Client: An arginine beside a proline, on a strand of an acetyltransferase from Actinomycetes, marks the site for this 63-residue minibinder.

The target sequence is: MSVRDWALRPATDADLEPLVELRAAAMRPDLERLGRWDEHRVRQRMRDAYRAAHTAVVEVPGFPSPAGCLAVRPDEDRPDTVVLEHFYLDPVLHGRGLGTAVLRSALDDVDAAGQAVRLVVLQGSPARRLYERHGFGFASEDPIDVRLYRPPFSRKAVP

The starting binder is: MTREQRRFAALHLRWLRQGARYYRKRGASPEETRARIAEMTRAFLKAAGLSSSREPRFLRAVF

Computed backbone of the complex, before any changes:
């Protein structure tokens, strides 16, 4: 059954600990596959990286908040580029079209602003195919991470 | 504000508007809705560097 009724809202400081648990749950299968699961490290990395100012919470009627999140921040090294990070959904909501819908909405905003997007996804993650279907291409990789890049939408943009 | 700062603020404002509509639609009381909107607005103003001043006029359309 598809999830079609959802919204984004700004994150607040009160969202941190629920989002820490969401990240741990969402990342566990991939981190275990890579031999990198550590229950304290996964949580602390979210606490250290969390910036409410960059983060939206996904809300779904009838599901406990938070249903998911994503963060968008300016890329310090590239003008007119944003970094998409911390895109997680509650595992119960996986496979219901919600990830596609939220990503498409975020990319519509990025396209309206004429910006490029980069992100990092774990090696072997099913999310890589989702991103590639939405215009992300391979940029670089290492044993743990794959880095993807989506060029800006522009009337004058030609490579 | 720079062009990038304006883009970032605009994104946050879109999230604020969506969140406000979400809380209104799910049957929250007016008091609960105001409390949630106030919390999200404080987060937005902090992110935009406006938290020390009067509420900007452009936020009236959210309330």
């Amino acid at each position: 059954m598809s999830v079609r009724d959802w919204a984004l809202r700004p994150a607040t400081d009160a969202d941190l600990e629920p989002l820490v648990e969401l990240r741990a749950a969402a990342m566990r299968p991939d981190l275990e596959r890579l031999g990198r699961w550590d229950e304290h490290r996964v949580r602390q990395r979210m606490r250290d990286a969390y910036r409410a100012a960059h983060t939206a919470v996904v809300e779904v009627p009838g599901f406990p908040s938070p249903a998911g999140c994503l963060a968008v921040r300016p890329d310090e090294d590239r003008p007119d580029t944003v970094v998409l990070e911390h895109f997680y959904l509650d595992p119960v909501l996986h496979g219901r079209g919600l990830g596609t819908a939220v990503l498409r909405s975020a990319l519509d905003d990025v396209d309206a602003a004429g910006q490029a997007v980069r992100l990092v996804v774990l090696q072997g993650s099913p999310a890589r195919r989702l991103y590639e279907r939405h215009g992300f291409g391979f940029a670089s990789e290492d044993p743990i991470d794959v880095r993807l890049y989506r060029p800006p939408f522009s009337r004058k943009a030609v490579p | 504000m720079t062009r990038e700062q304006r883009r970032f603020a605009a994104l946050h404002l879109r999230w604020l508007r969506q969140g406000a509509r979400y809380y209104r639609k799910r049957g929250a009381s007016p008091e609960e809705t105001r409390a949630r909107i106030a919390e999200m607005t404080r987060a937005f103003l902090k992110a935009a560097g406006l938290s020390s001043s009067r509420e900007p006029r452009f936020l009236r359309a959210v309330f």

Consultant: Every verdict on binding is a prediction drawn from a modelled interface, so neither structures nor outcomes are measured. Each trial mutates the current lead, the best binder so far, and is compared with it.

Client: Trp15, on the binder's first helix, lies against target Leu8, Arg9, Pro10, His54, Thr55 and Ala56. Which direction does binding move with Trp15→Tyr?

Consultant: Sharply downward, in the prediction. The variant has no reliable placement on the target. Tryptophan's double ring spans two stretches of the target chain, and tyrosine probably cannot cover both as well.

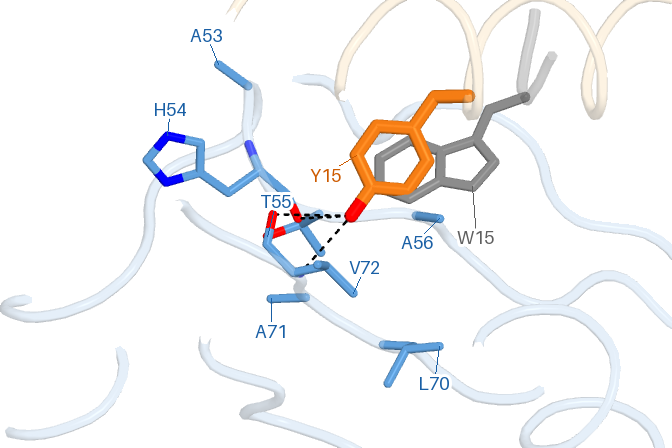
Trp15→Tyr is shown with the old side chain gray, the new one orange, and target residues, including His54, Thr55 and Ala56, blue. Throughout, dashed lines are the polar contacts of just the one model drawn; some don't hold up in repeat predictions, and the text doesn't count them.

Client: Binder Arg36, on the second helix, sits near the similarly charged target Arg9. Does Trp15→Tyr + Arg36→Glu leave binding unchanged?

Consultant: No, predicted binding goes far down, again without a dependable pose. Glutamate could in principle turn repulsion into attraction, but it does not rescue a binder lacking the tryptophan.

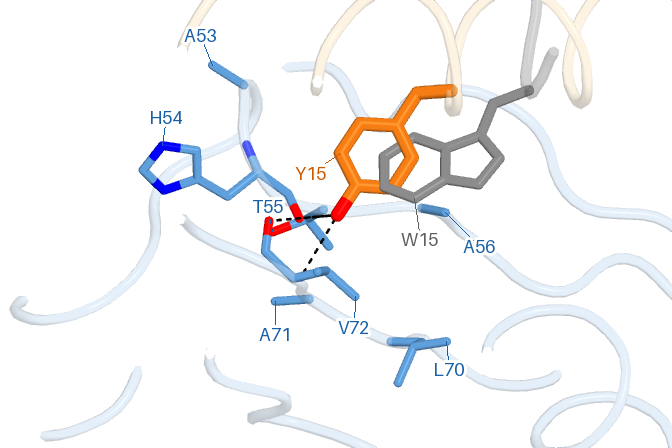
Trp15→Tyr, from the paired mutations, appears beside target His54, Thr55, Ala56 and Val72.

Client: Binder Arg14 rests against target Asp109 and forms a salt bridge with it. Is the Arg14→Val variant tighter or looser than the current lead?

Consultant: Much looser, as modelled, and its position is uncertain. Valine cannot pair with the acid and its branched side chain suits helices less well; either could contribute.

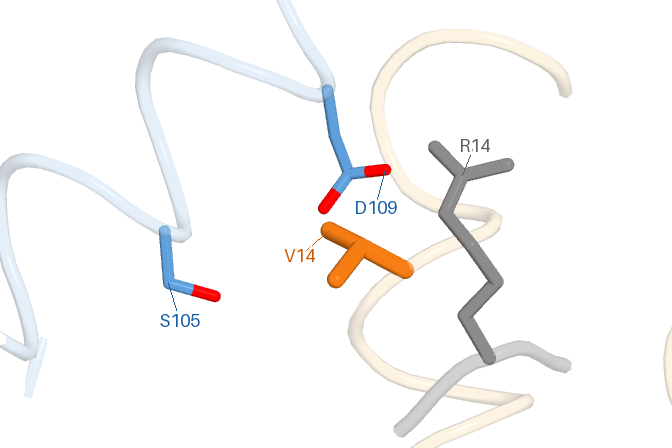
Arg14→Val is shown near target Ser105 and Asp109.

Client: Binder His12 hydrogen-bonds to the backbone of target Ala53, and binder Glu39 to target Thr12. How would His12→Gly + Glu39→Trp change engagement?

Consultant: It greatly weakens predicted engagement, leaving no trustworthy pose. Glycine may loosen the first helix, or tryptophan may crowd the second against the target, but their effects cannot be separated.

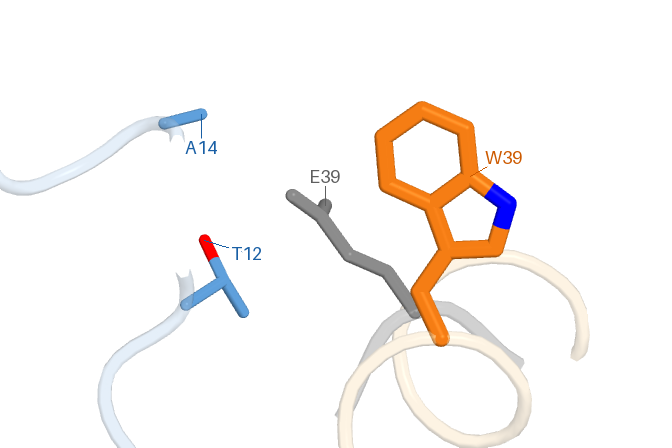
Glu39→Trp is shown near target Thr12 and Ala14, with the variant laid onto the earlier design's pose.

Client: Binder Tyr22 touches target Ala7, Glu59 and Pro61, while binder Ala47, on the second helix, touches target Ala53. Which way does binding move with Tyr22→Phe + Ala47→Ser?

Consultant: Upward, by prediction, and both mutations enter the current lead. Phe22 keeps the ring's contacts and adds target Val60. Ser47 hydrogen-bonds to the backbone of target Ala52 and Ala53. Elsewhere, binder Glu4 and Phe8 gain packing, while binder Glu39 loses its hydrogen bond. This pair alone cannot show which mutation helps.

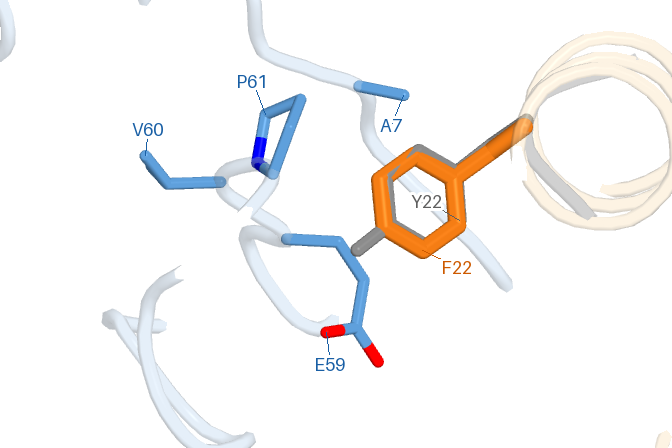
Tyr22→Phe is shown among target Ala7, Glu59, Val60 and Pro61.

Client: Binder Leu11 nestles against target Val72 and Asp109. Does Leu11→Pro leave binding unchanged?

Consultant: No, computed binding drops steeply, and no convincing complex emerges. Proline lacks the backbone hydrogen that a helix needs, so it likely distorts the first helix.

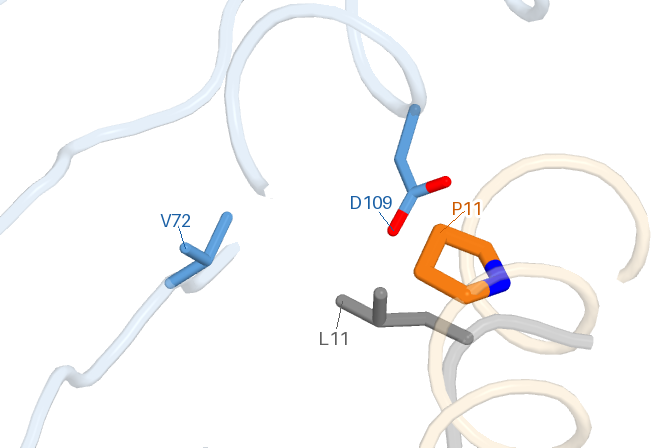
Leu11→Pro appears beside target Val72 and Asp109.

Client: Binder Lys25 only grazes target Asp5. Is the Lys25→Arg variant tighter or looser?

Consultant: Neither; predicted affinity roughly matches the current lead, which keeps lysine. Arginine makes no lasting target contact, so exchanging positive residues at this fringe seems to matter little.

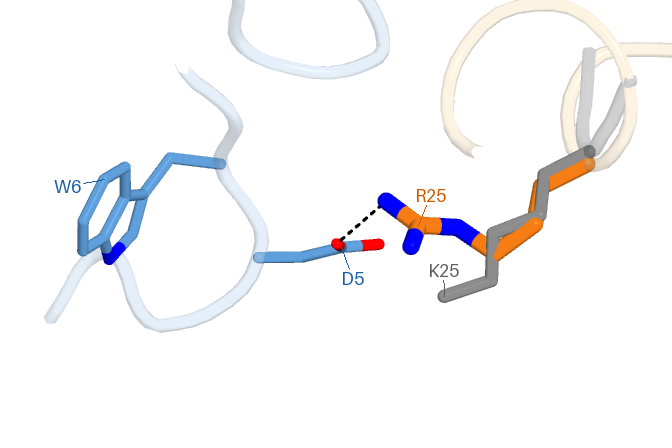
Lys25→Arg is shown near target Asp5 and Trp6.

Client: Binder Met40, on the second helix, lies across target Arg9, Pro10 and Thr12. How would Met40→Leu change engagement?

Consultant: It weakens modelled engagement considerably. Leucine retains target Pro10 and Thr12 but loses Arg9, and binder Glu4 and Phe8 give up their recently gained packing. The shorter, branched side chain may lack the necessary reach.

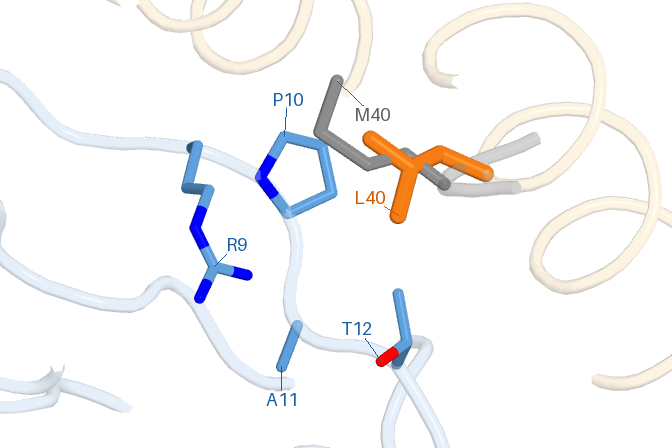
Met40→Leu is shown against target Arg9, Pro10, Ala11 and Thr12.

Client: Back at binder Leu11, beside target Val72 and Asp109, which direction does binding move with Leu11→Tyr?

Consultant: Far downward, according to the prediction. With no credible pose, there are no new contacts to explain it. The ring may be hard to accommodate in this particular version of the binder.

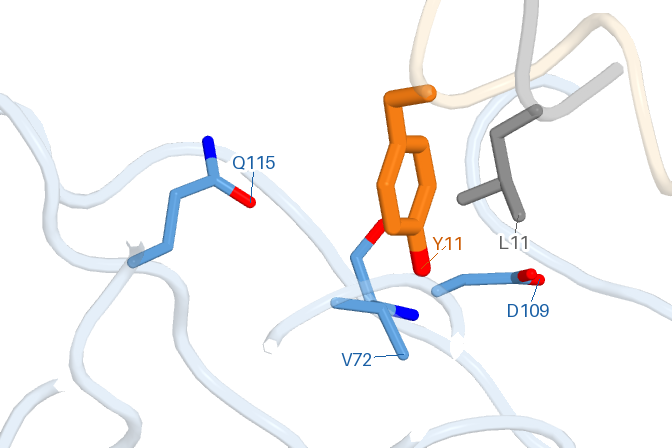
Leu11→Tyr appears with target Val72, Asp109 and Gln115.

Client: Binder Leu16, on the first helix, touches target Pro10. Does Leu16→Phe leave binding unchanged?

Consultant: No, expected binding falls a long way. Phenylalanine still meets target Pro10, but binder His12 loses its contact with that proline. The extra bulk plausibly disturbs neighbouring packing.

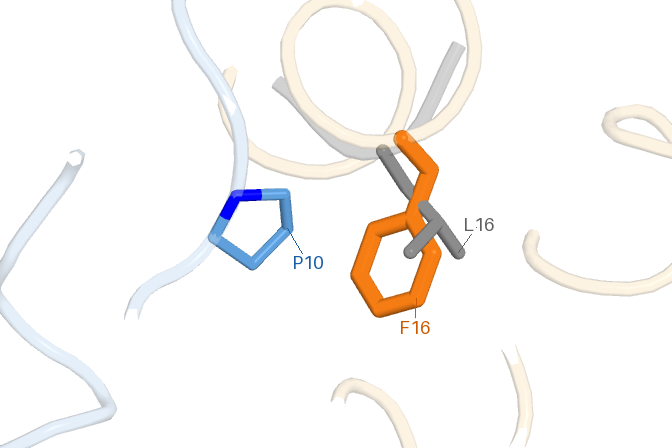
Leu16→Phe is shown next to target Pro10.

Client: Binder Ala48, on the second helix, just brushes target Ala53. Is the Ala48→Ser variant tighter or looser?

Consultant: Tighter, as predicted, so Ser48 joins the current lead. Serine makes the same faint contact, and the backbone hydrogen bond between binder Gly19 and target Leu8 disappears. The contacts do not explain this gain.

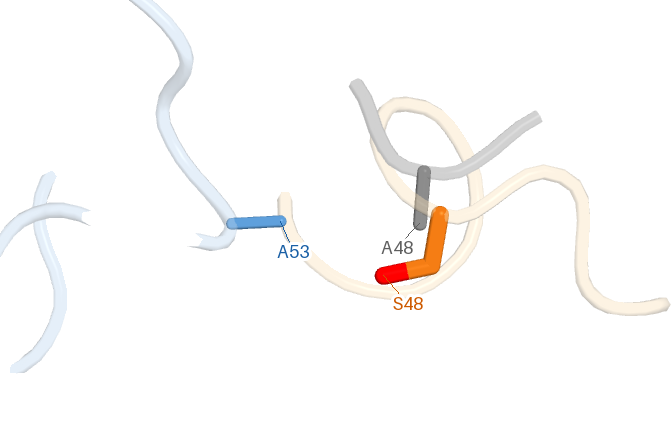
Ala48→Ser is shown beside target Ala53.

Client: Binder Phe44 presses against that same target Ala53. How would Phe44→Leu change engagement?

Consultant: It weakens computed engagement severely. Leucine hardly reaches the alanine. Binder His12 and Gly19 regain hydrogen bonds to the target backbone, but contacts from other binder residues to target Arg9, Pro10 and Thr12 are lost. The ring may help seat both helices.

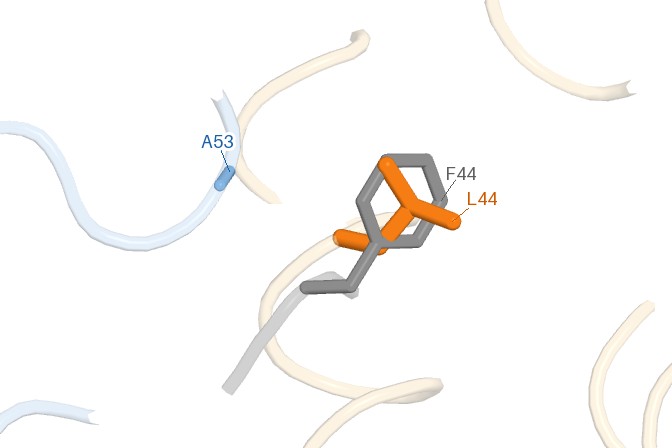
Phe44→Leu appears near target Ala53.

Client: Binder Tyr23 hydrogen-bonds to target Arg9. Which way does binding move with Tyr23→Arg?

Consultant: Steeply downward, in the model. Arg23 forms a salt bridge with target Glu59, but puts positive charge beside target Arg9. Repulsion and the lost tyrosine probably outweigh both the bridge and the contacts gained nearby.

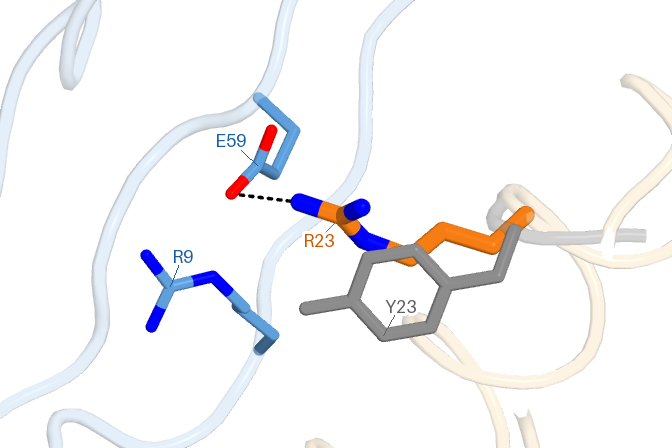
Tyr23→Arg is shown with target Arg9 and Glu59.

Client: Binder Phe8, early in the first helix, now contacts target His54, Val72, Arg73, Pro74 and Val82. Does Phe8→Gln leave binding unchanged?

Consultant: No, predicted binding goes up, and Gln8 is carried forward. It still lies against target His54 and trades the remaining packing for a hydrogen bond to the backbone of target Val72. Satisfying a polar backbone group may be worth more here than broad hydrophobic contact.

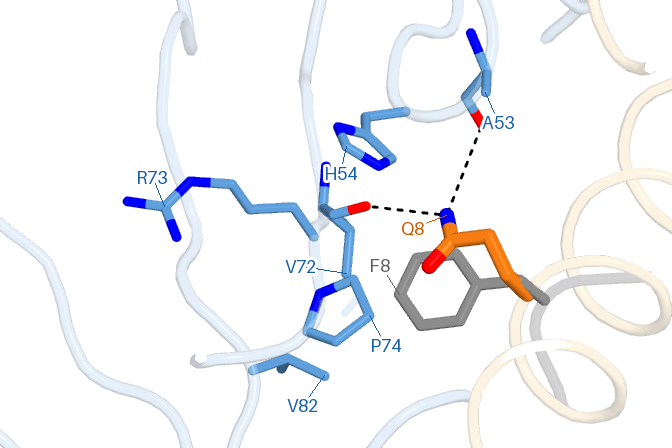
Phe8→Gln is shown among target His54, Val72, Arg73, Pro74 and Val82.

Client: Binder Arg3 has only a glancing contact with target Asp80, as binder Ser48 does with target Ala53. Is Arg3→Ala + Ser48→Gly tighter or looser than the current lead?

Consultant: Looser, by prediction. The binder shifts, and its Ser47 loses packing against target Ala53. Ala3 has no stable contact, while Gly48 skims target Arg51 and Ala53. Glycine could make the second helix less steady, but neither mutation is isolated.

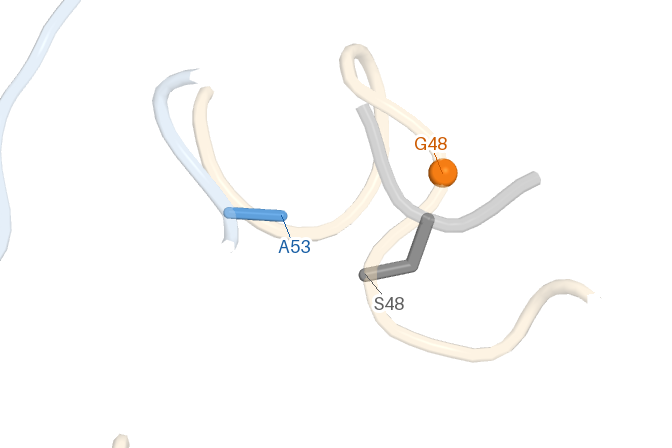
Ser48→Gly is shown near target Ala53.

Client: Binder Leu11 still meets target Val72 and Asp109, and binder Met40 meets target Arg9, Pro10 and Thr12. How would Leu11→Tyr + Met40→Trp change engagement?

Consultant: It leaves modelled engagement about the same, so neither is kept. Tyr11 retains leucine's partners, adds target Val110 and hydrogen-bonds to target Gln115. Trp40 holds target Arg9 and Pro10 but not Thr12, and binder Tyr23 loses its hydrogen bond. Gains and losses may cancel. Since Tyr11 alone fares badly in the earlier background, its tolerance here could reflect Trp40 or the mutations adopted in between.

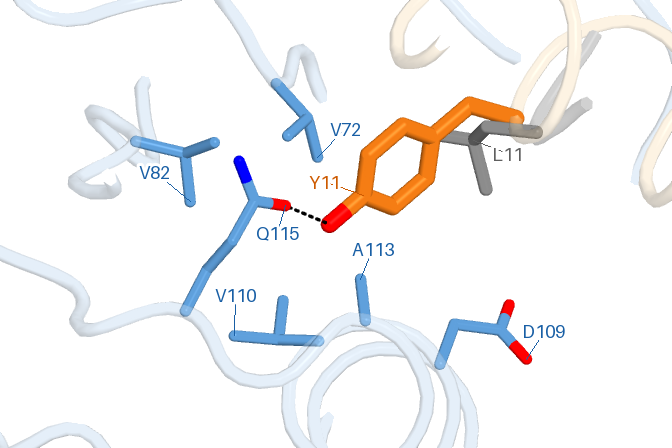
Leu11→Tyr appears among target Val72, Asp109, Val110 and Gln115.

Client: Returning to binder Leu16, against target Pro10, which direction does binding move with Leu16→Ala?

Consultant: Upward, as computed, and the current lead takes Ala16. Alanine still touches the proline, so the contacts alone offer no explanation. Taken with the phenylalanine result, it suggests that a small side chain lets the helix settle more comfortably.

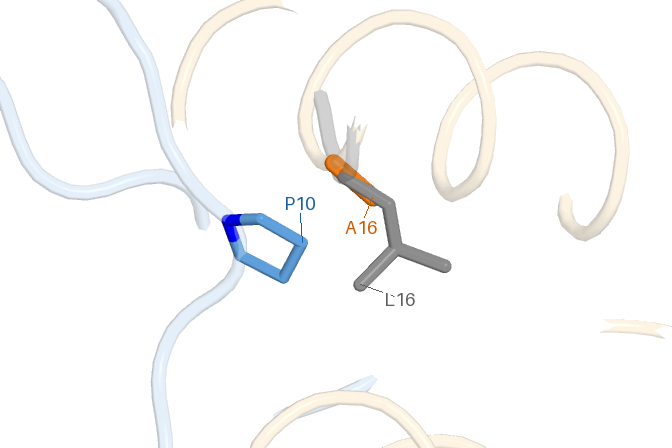
Leu16→Ala is shown beside target Pro10.

Client: Binder Phe22 rests on target Ala7, Glu59, Val60 and Pro61. Does Phe22→Tyr leave binding unchanged?

Consultant: Yes, predicted binding is essentially unchanged, and Phe22 stays. Tyrosine loses target Val60 but keeps the rest. Either ring seems adequate, which points to Ser47 as the likelier source of the earlier paired gain, although the background now differs.

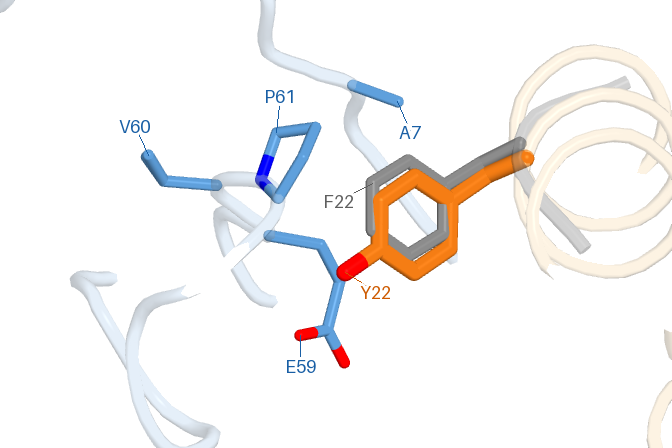
Phe22→Tyr is shown with target Ala7, Glu59, Val60 and Pro61.

Client: Which design ranks best overall?

Consultant: The one carrying Phe8→Gln + Leu16→Ala + Tyr22→Phe + Ala47→Ser + Ala48→Ser. It is predicted to bind far better than the start, with a confidently modelled interface.

Its sequence is: MTREQRRQAALHLRWARQGARFYRKRGASPEETRARIAEMTRAFLKSSGLSSSREPRFLRAVF

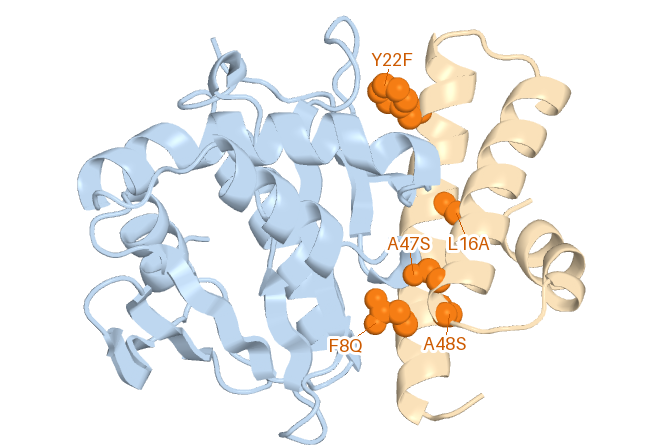
The whole final complex is shown with the target pale blue, the binder pale orange, and side chains that differ from the start as orange spheres.

Client: What does this target want from a binder?

Consultant: On the binder's first helix, the predictions favor Trp15 spanning the target segments around Pro10 and His54, Arg14 pairing with target Asp109, and Tyr23 offering target Arg9 an uncharged hydrogen bond. They prefer glutamine at position 8 to meet the target backbone, and a small residue at 16. Leucine is dependable at 11, where tyrosine depends on context, and either phenylalanine or tyrosine serves at 22.

On the second helix, they favor a side chain at 40 long enough to reach target Arg9, phenylalanine at 44, and serine at 47 to bond with the backbone of target Ala52 and Ala53. Serine is also preferred at 48, for unclear reasons.

They argue against proline within the first helix, smaller side chains at 15 or 44, added bulk at 16, losing the arginine at 14, and a positive charge at 23 beside target Arg9. Swapping helical residues for glycine also looks risky, though that evidence comes only from paired mutations.